Designing a nanobody against a bacterial DUF5615 domain-containing protein

The site on this bacterial DUF5615 domain-containing protein mixes greasy, polar and charged groups along a helix, a loop and a strand. A binder must fit that uneven surface while compensating any polar group it takes away from water.

Target sequence: MKIVIDESVSYGLAEILRKAGYVVISIADTSSAGKHDEEIFQTVTENNAILITRDYHFTNPLRFPPDKTGGIIYIRHGNLTSAEEIDLVQKFLSLHSYSGFSRRLVTLYKGRVKIR

Starting nanobody sequence: EVQLVESGGGLVQPGGSLRLSCAASGFDSSLKYPIHWVRRAPGKGEELVARLYQSDGETYYADSVKGRFTISADISKNTAYLQMNSLRVEDTAVYYCARYTYYPDGDDYYYQGQHWGQGTLVTVSS

Predicted structure:
């Protein structure tokens, strides 16, 4: 399975996911232009990949329809340390199969997950 | 609560096979939740080896074991298995099974906890 992570998530997450057997595409911050989110989404859809992000913009289904992706995992918590963020993602993947969340919007809260 | 007991470890030569078992017993011992096999080699951290999602039968394998190891379960016996073929020296480790649980409520899933067995030692040497 392929995962796209954008610049909003912790540096160490990519390596942990690679050790877990995922193919990880890390997108560097090219900054500023309003098209950056759309370019990320295009990479996600072209690869049929999972997107993991802290960027709230990706929760807008009119701009970023989850059903064109392997799933969008939005980490909703502004005060997470890098370790806490990694732990949330690892726990989610431990609890939920790909078919259980592919093409859907996942919101990770501390202690719970919403899948729409 | 649930108890997980691993068995089937032992000494085996490279290229050999072993089948590990993870028997669940106690309250809520059903294997309907995801089951994991994790190993800890001497001087190394934990490595997820395999994962089985009982709800849909989806499996996941570490690249180091893909094609050689197979995770399965027999729900009627509340037992999960790890079939290990073509064993290598680097597969030497203590193998643990772990069960993760959650509570679904509509679109929400609440993390409940995880349970680990005591481990079973696998030694691969010539």
């Amino acid at each position: 399975m392929k995962i796209v992570i954008d610049e909003s998530v912790s540096y160490g997450l990519a390596e942990i996911l690679r050790k877990a057997g995922y193919v990880v595409i890390s997108i560097a911050d090219t900054s500023s232009a309003g098209k950056h989110d759309e370019e990320i989404f295009q990479t996600v859809t072209e690869n049929n990949a999972i997107l993991i992000t802290r960027d709230y913009h990706f929760t807008n289904p009119l701009r970023f329809p989850p059903d064109k992706t392997g799933g969008i995992i939005y980490i909703r918590h502004g005060n997470l340390t890098s370790a806490e963020e990694i732990d949330l993602v690892q726990k989610f993947l431990s609890l939920h199969s790909y078919s259980g969340f592919s093409r859907r919007l996942v919101t990770l809260y501390k202690g719970r997950v919403k899948i729409r | 609560e649930v108890q997980l007991v691993e068995s089937g470890g032992g000494l085996v030569q490279p290229g050999g096979s072993l089948r590990l078992s993870c028997a669940a017993s106690g309250f809520d011992s059903s294997l309907k939740y995801p089951i994991h096999w994790v190993r800890r080699a001497p001087g190394k951290g934990e490595e997820l080896v395999a994962r089985l999602y009982q709800s849909d039968g989806e499996t996941y394998y570490a690249d180091s074991v893909k094609g050689r190891f197979t995770i399965s379960a027999d729900i009627s016996k509340n037992t999960a298995y790890l079939q290990m073929n073509s064993l290598r020296v680097e597969d030497t480790a203590v193998y643990y099974c772990a069960r993760y649980t959650y509570y679904p409520d509509g679109d929400d899933y609440y993390y409940q906890g995880q349970h680990w067995g005591q481990g079973t030692l696998v030694t691969v040497s010539s």

All structures and outcomes here come from computation, not experiment. Numbering is sequential along each chain and follows no antibody scheme. Each variant makes replacements in the nanobody's binding loops (CDR1 to CDR3) and is compared with the baseline, the best design so far. The first baseline is the starting design, which has no reliably predicted position on the target.

Q: What comes of changing Pro34 to Met in CDR1 together with Tyr109 to Ser in CDR3?

A: The variant is inferior by the score. Neither it nor the baseline is placed reliably, so contacts cannot explain the result.

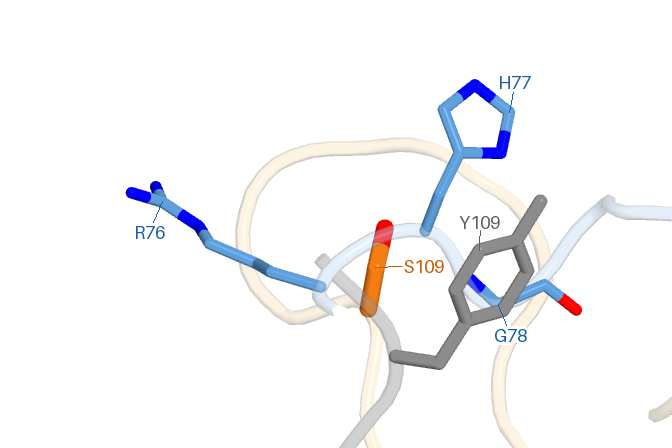
Tyr109 to Ser near target Arg76, His77 and Gly78, with the old binder overlaid on the new pose, the old side chain gray, the new orange and target residues blue. Throughout, dashed lines are the polar contacts of just the one model drawn; the discussion ignores those that don't recur across predictions.

Q: How does Tyr111 to Trp in CDR3 fare?

A: By the score, it is inferior. The larger ring leaves the placement uncertain, with no trustworthy contacts to interpret.

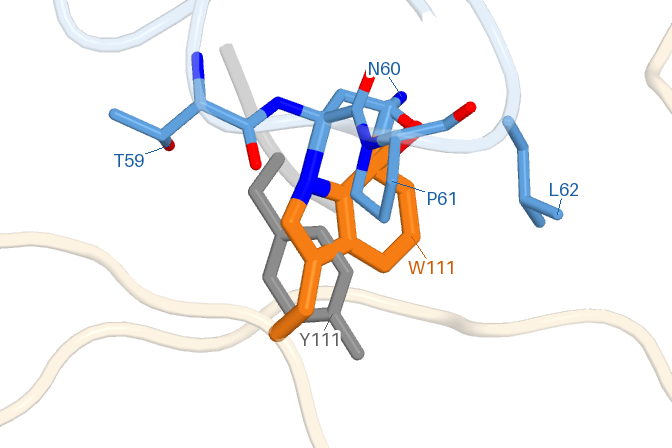
Tyr111 to Trp near target Thr59, Asn60, Pro61 and Leu62, with the old binder overlaid on the new pose.

Q: What about Tyr53 to Phe in CDR2?

A: This variant is superior by the score and becomes the baseline. With the hydroxyl removed, a definite pose emerges, in which the ring rests against target Ser94, Leu95, His96 and Ser97, where the helix runs into a loop.

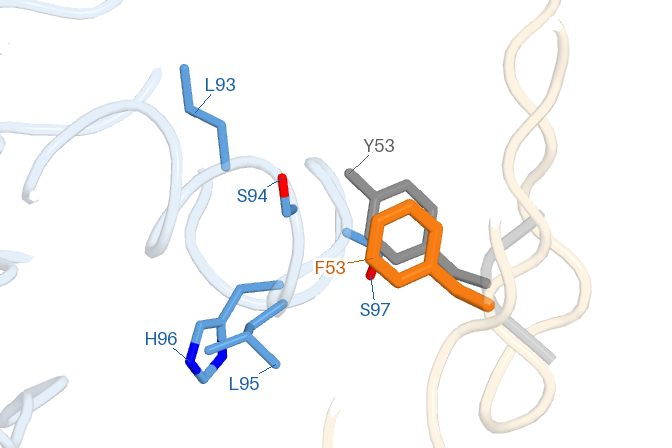
Tyr53 to Phe beside target Leu93 through Ser97.

Q: What follows from changing Phe53 to Ile?

A: The result is far inferior by the score. The pose that held the ring against target Ser94 through Ser97 is no longer dependable. Both residues are nonpolar, so the flat aromatic shape probably matters.

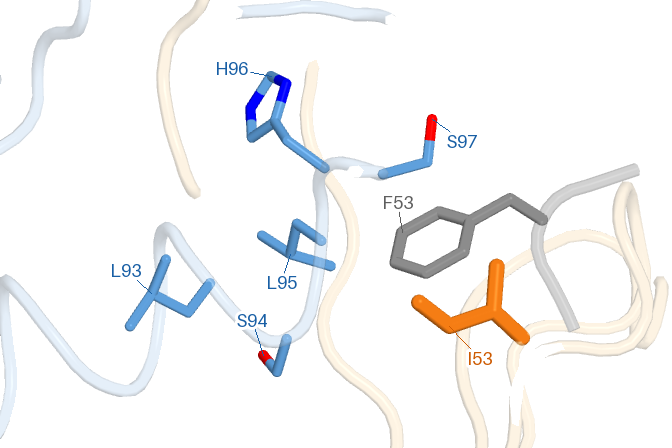
Phe53 to Ile beside target Leu93 through Ser97.

Q: How do Tyr110 to Phe and Tyr111 to Phe work together in CDR3?

A: The pair is far inferior by the score. In the baseline, Tyr110 lies against target Arg112, while Tyr111 touches target Lys91, Leu95 and Val113 and makes a backbone hydrogen bond with target Gly111. Without the two hydroxyls the placement becomes uncertain, and either loss could be responsible.

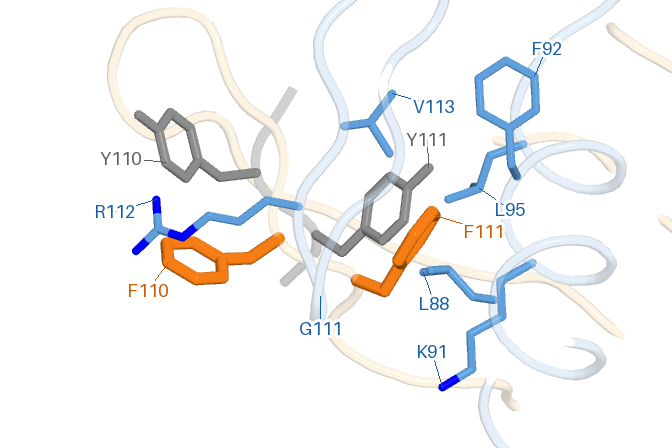
Tyr110 to Phe and Tyr111 to Phe near target Lys91, Leu95, Gly111, Arg112 and Val113.

Q: What does Asp56 to Thr do in CDR2?

A: It makes the design far inferior by the score. Asp56 hydrogen-bonds to target Ser97 and Ser99, whereas the Thr variant has no settled pose. A branched, neutral side chain may be a poor substitute for a carboxylate facing these serines.

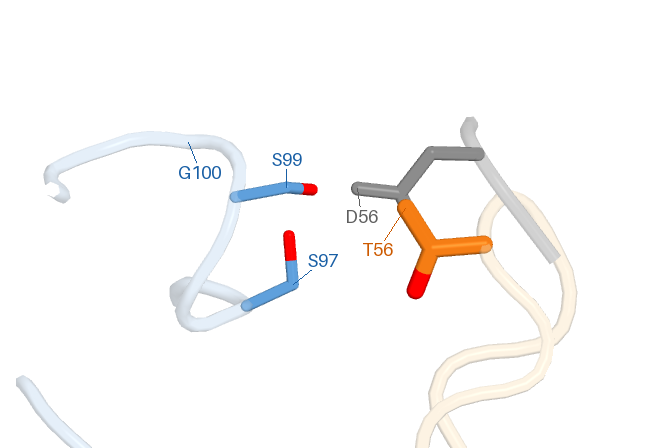
Asp56 to Thr near target Ser97, Ser99 and Gly100.

Q: What happens when Asp108 to Asn accompanies Tyr111 to Trp in CDR3?

A: The combination is superior by the score, and both replacements enter the baseline. Asp108 formed salt bridges with target Arg112 and Lys114; Asn hydrogen-bonds to the former and leans on the latter. Trp111 keeps the tyrosine's contacts, extends its packing to target Leu88, Phe92, Leu108, Gly111 and Arg112, and hydrogen-bonds to target His96. Binder Tyr109 also gains contact with target Val113.

The larger ring plausibly fills the nonpolar space between helix and strand, but neither replacement can take sole credit. Trp111 alone was inferior in the starting design, so its value may depend on the surrounding sequence.

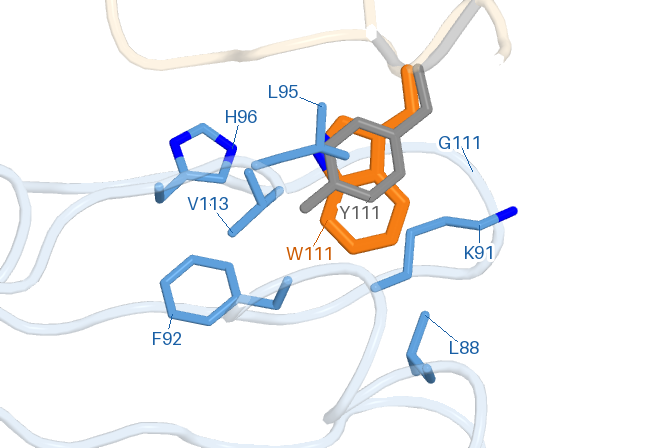
Tyr111 to Trp among target Leu88, Lys91, Phe92, Leu95, His96, Gly111 and Val113.

Q: How does Pro34 to Ala in CDR1 compare?

A: Far superior by the score, it becomes the baseline. Proline pressed against target Leu95, while alanine only grazes Ser94 and Leu95. Binder Glu58 gains a hydrogen bond to target Ser99 as Asp56 loses its own, and binder Tyr102 meets target His96. Binder Arg51 and Phe53 lose contact with target Ser94. A small residue free of proline's backbone constraint may let neighboring loops settle better.

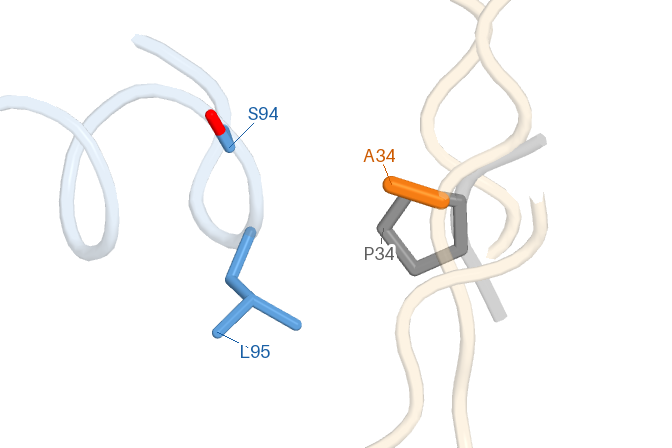
Pro34 to Ala beside target Ser94 and Leu95.

Q: What is the effect of Asp56 to Gln?

A: The variant is inferior by the score. A hydrogen bond to target Ser97 gives way to packing against Ser99 and Gly100, and binder Asp107 adds packing against target Arg116. These gains apparently do not repay the lost bond or charge.

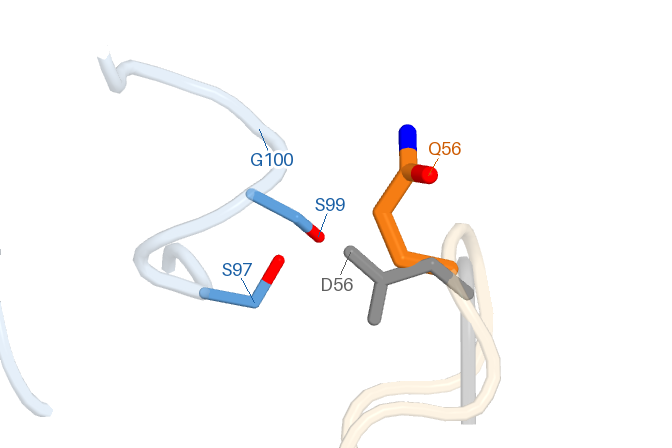
Asp56 to Gln near target Ser97, Ser99 and Gly100.

Q: What about Ala34 to Leu?

A: By the score, this is far inferior. Leucine makes fuller contact with target Leu95, but binder His36 and Tyr100 lose their packing on target Ser94, and His36 loses its hydrogen bond to that residue's backbone. The added bulk seems to displace useful neighbors.

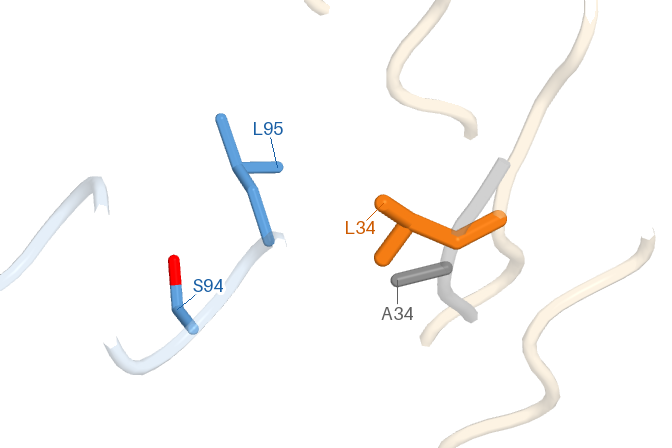
Ala34 to Leu beside target Ser94 and Leu95.

Q: How does Glu58 to Asn in CDR2 turn out?

A: It proves far inferior by the score. Glutamate hydrogen-bonds to the backbone of target Tyr98 and Ser99. Asparagine loses those bonds, although it hydrogen-bonds to target Ser97 and Ser99, and binder Asp56 regains its bond to Ser99. Reaching the backbone with a longer, charged side chain appears to matter more.

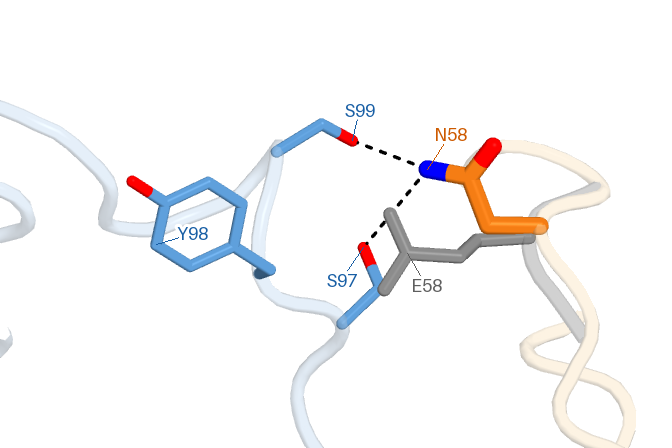
Glu58 to Asn near target Ser97, Tyr98 and Ser99.

Q: What results from returning Phe53 to Tyr?

A: The two are about level by the score, and the baseline keeps Phe. Tyrosine retains the contacts with target Leu95, His96 and Ser97, and both it and binder Arg51 gain hydrogen bonds to the backbone of target Leu93. The contacts do not explain why this brings no benefit, but the hydroxyl's earlier disadvantage evidently depends on context.

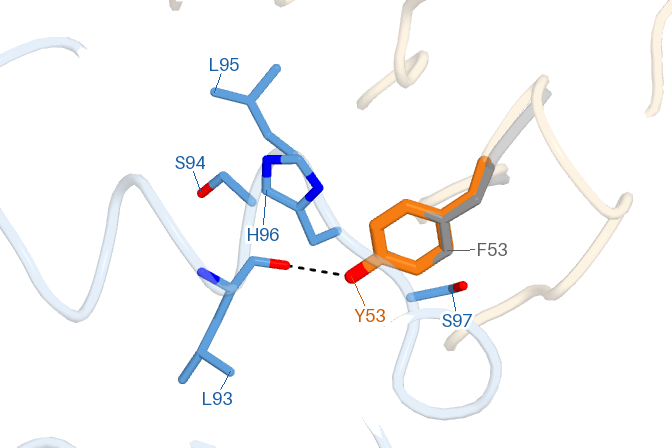
Phe53 to Tyr beside target Leu93 through Ser97.

Q: How does Ala34 to Ile fare?

A: This replacement is far inferior by the score. Alanine just brushed target Ser94 and Leu95; with isoleucine, the nanobody cannot be placed reliably. As with leucine, crowding is a likely cause.

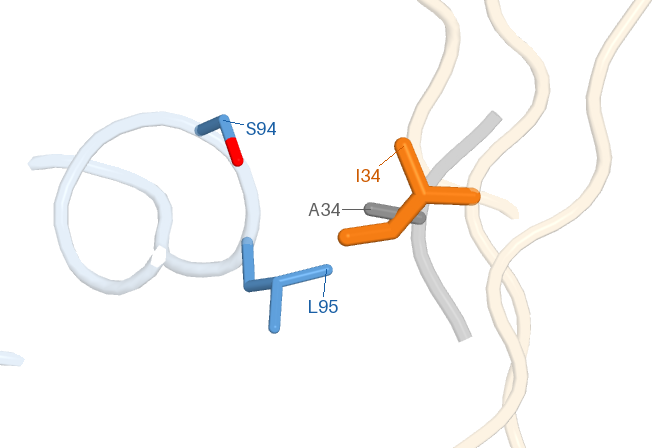
Ala34 to Ile beside target Ser94 and Leu95.

Q: What does Asn108 to Gly do?

A: It leaves the design far inferior by the score. The hydrogen bond to target Arg112 disappears, and glycine only skims target Val113, Lys114 and Ile115. Binder Glu58 loses its bonds to the target backbone and Tyr102 leaves target His96, despite new contacts from binder Ala34, Asp56 and Glu58. A looser CDR3 may shift the whole interface.

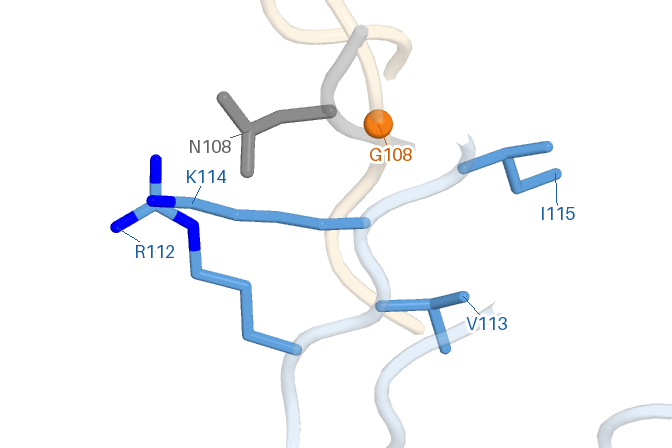
Asn108 to Gly along target Arg112 through Ile115.

Q: What comes of Tyr110 to Glu?

A: The outcome is far inferior by the score. Tyrosine lay against target Arg112, and although glutamate could in principle pair with that charge, no dependable pose remains. The arginine may be better served here by a broad ring.

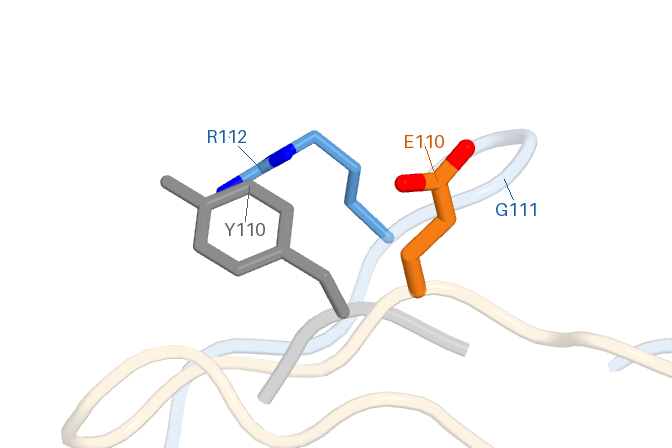
Tyr110 to Glu near target Gly111 and Arg112.

Q: How does Tyr109 to Arg compare?

A: By the score it is far inferior. Tyr109 contacts target His96, Val113 and Ile115 and pairs its backbone with that of Val113. With arginine the placement is uncertain, perhaps because a positive charge suits neither this largely nonpolar patch nor the basic strand around it.

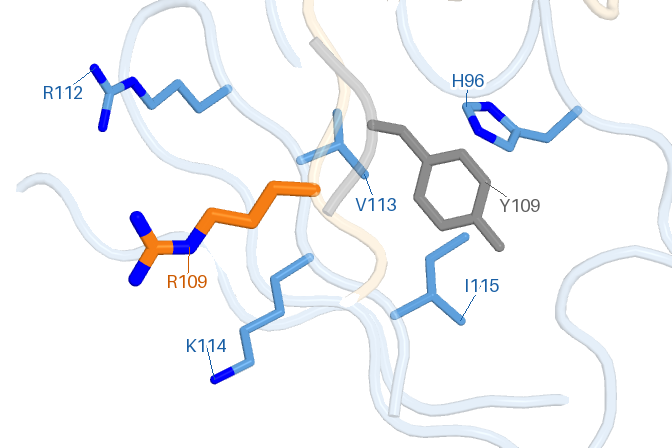
Tyr109 to Arg near target His96 and Arg112 through Ile115.

Q: What happens with Tyr109 to Val plus Trp111 to Ser?

A: Together they are far inferior by the score. The two rings covered target residues from Leu88 in the helix to Ile115 in the strand, and the smaller side chains yield no reliable pose. Lost nonpolar burial is a likely reason, though the two effects cannot be separated.

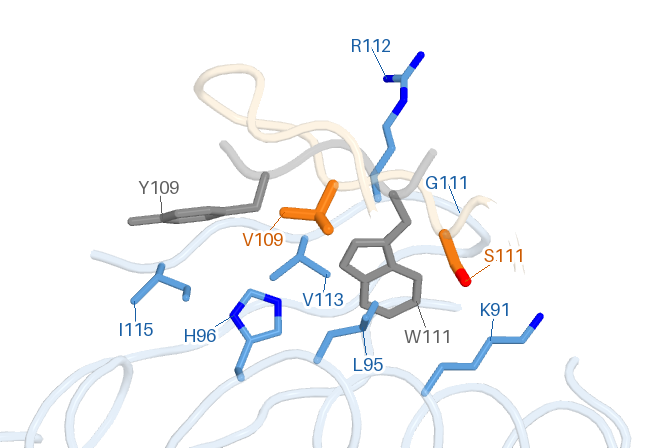
Tyr109 to Val and Trp111 to Ser near target Lys91, Leu95, His96, Val113 and Ile115.

Q: What is the effect of Tyr100 to Ile in CDR3?

A: The variant is far inferior by the score. Tyrosine spans target Ser94 and Leu95, whereas isoleucine reaches only Leu95, suggesting that the ring's reach helps cover the end of the helix.

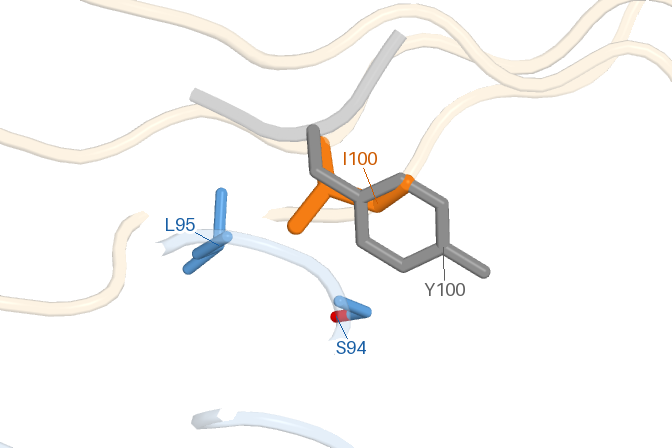
Tyr100 to Ile beside target Ser94 and Leu95.

The best design overall carries Pro34 to Ala, Tyr53 to Phe, Asp108 to Asn and Tyr111 to Trp. It is far superior to the start by the score, and its interface is predicted with confidence.

Final nanobody sequence: EVQLVESGGGLVQPGGSLRLSCAASGFDSSLKYAIHWVRRAPGKGEELVARLFQSDGETYYADSVKGRFTISADISKNTAYLQMNSLRVEDTAVYYCARYTYYPDGDNYYWQGQHWGQGTLVTVSS

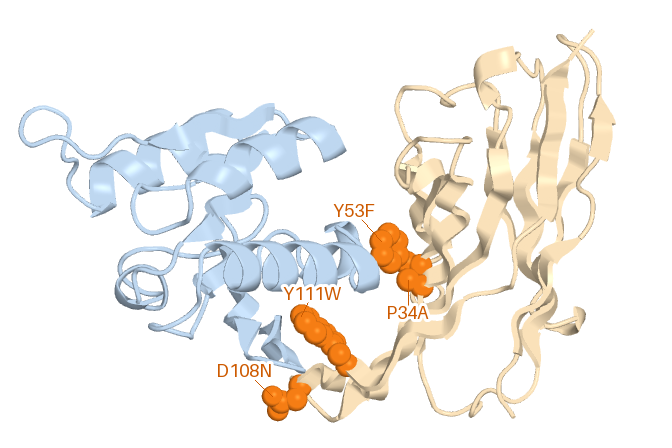
The whole final complex, with the target pale blue, the binder pale orange and side chains that differ from the start as orange spheres.

For this target, the predictions favor a largely aromatic binding surface. Binder Trp111 lies between helix and strand, Tyr109 and Tyr110 cover the strand, and Phe53, Tyr100 and Tyr102 gather around target Leu95. Tyr serves about as well at binder position 53 once the other replacements are present.

They also favor well-placed polar groups around those rings. Binder Asp56 bonds to target Ser97, Glu58 to the backbone of target Tyr98 and Ser99, His36 to the backbone of target Ser94, and Asn108 to target Arg112. Binder Asp107 and Tyr109 pair backbone to backbone with the strand, and Asp107 adds a salt bridge to target Arg116.

The modelled binder does best with a small alanine at position 34. The changes to avoid are adding bulk there, trading interface rings for aliphatic, small or charged side chains, removing the acids at 56 or 58, and placing glycine at 108.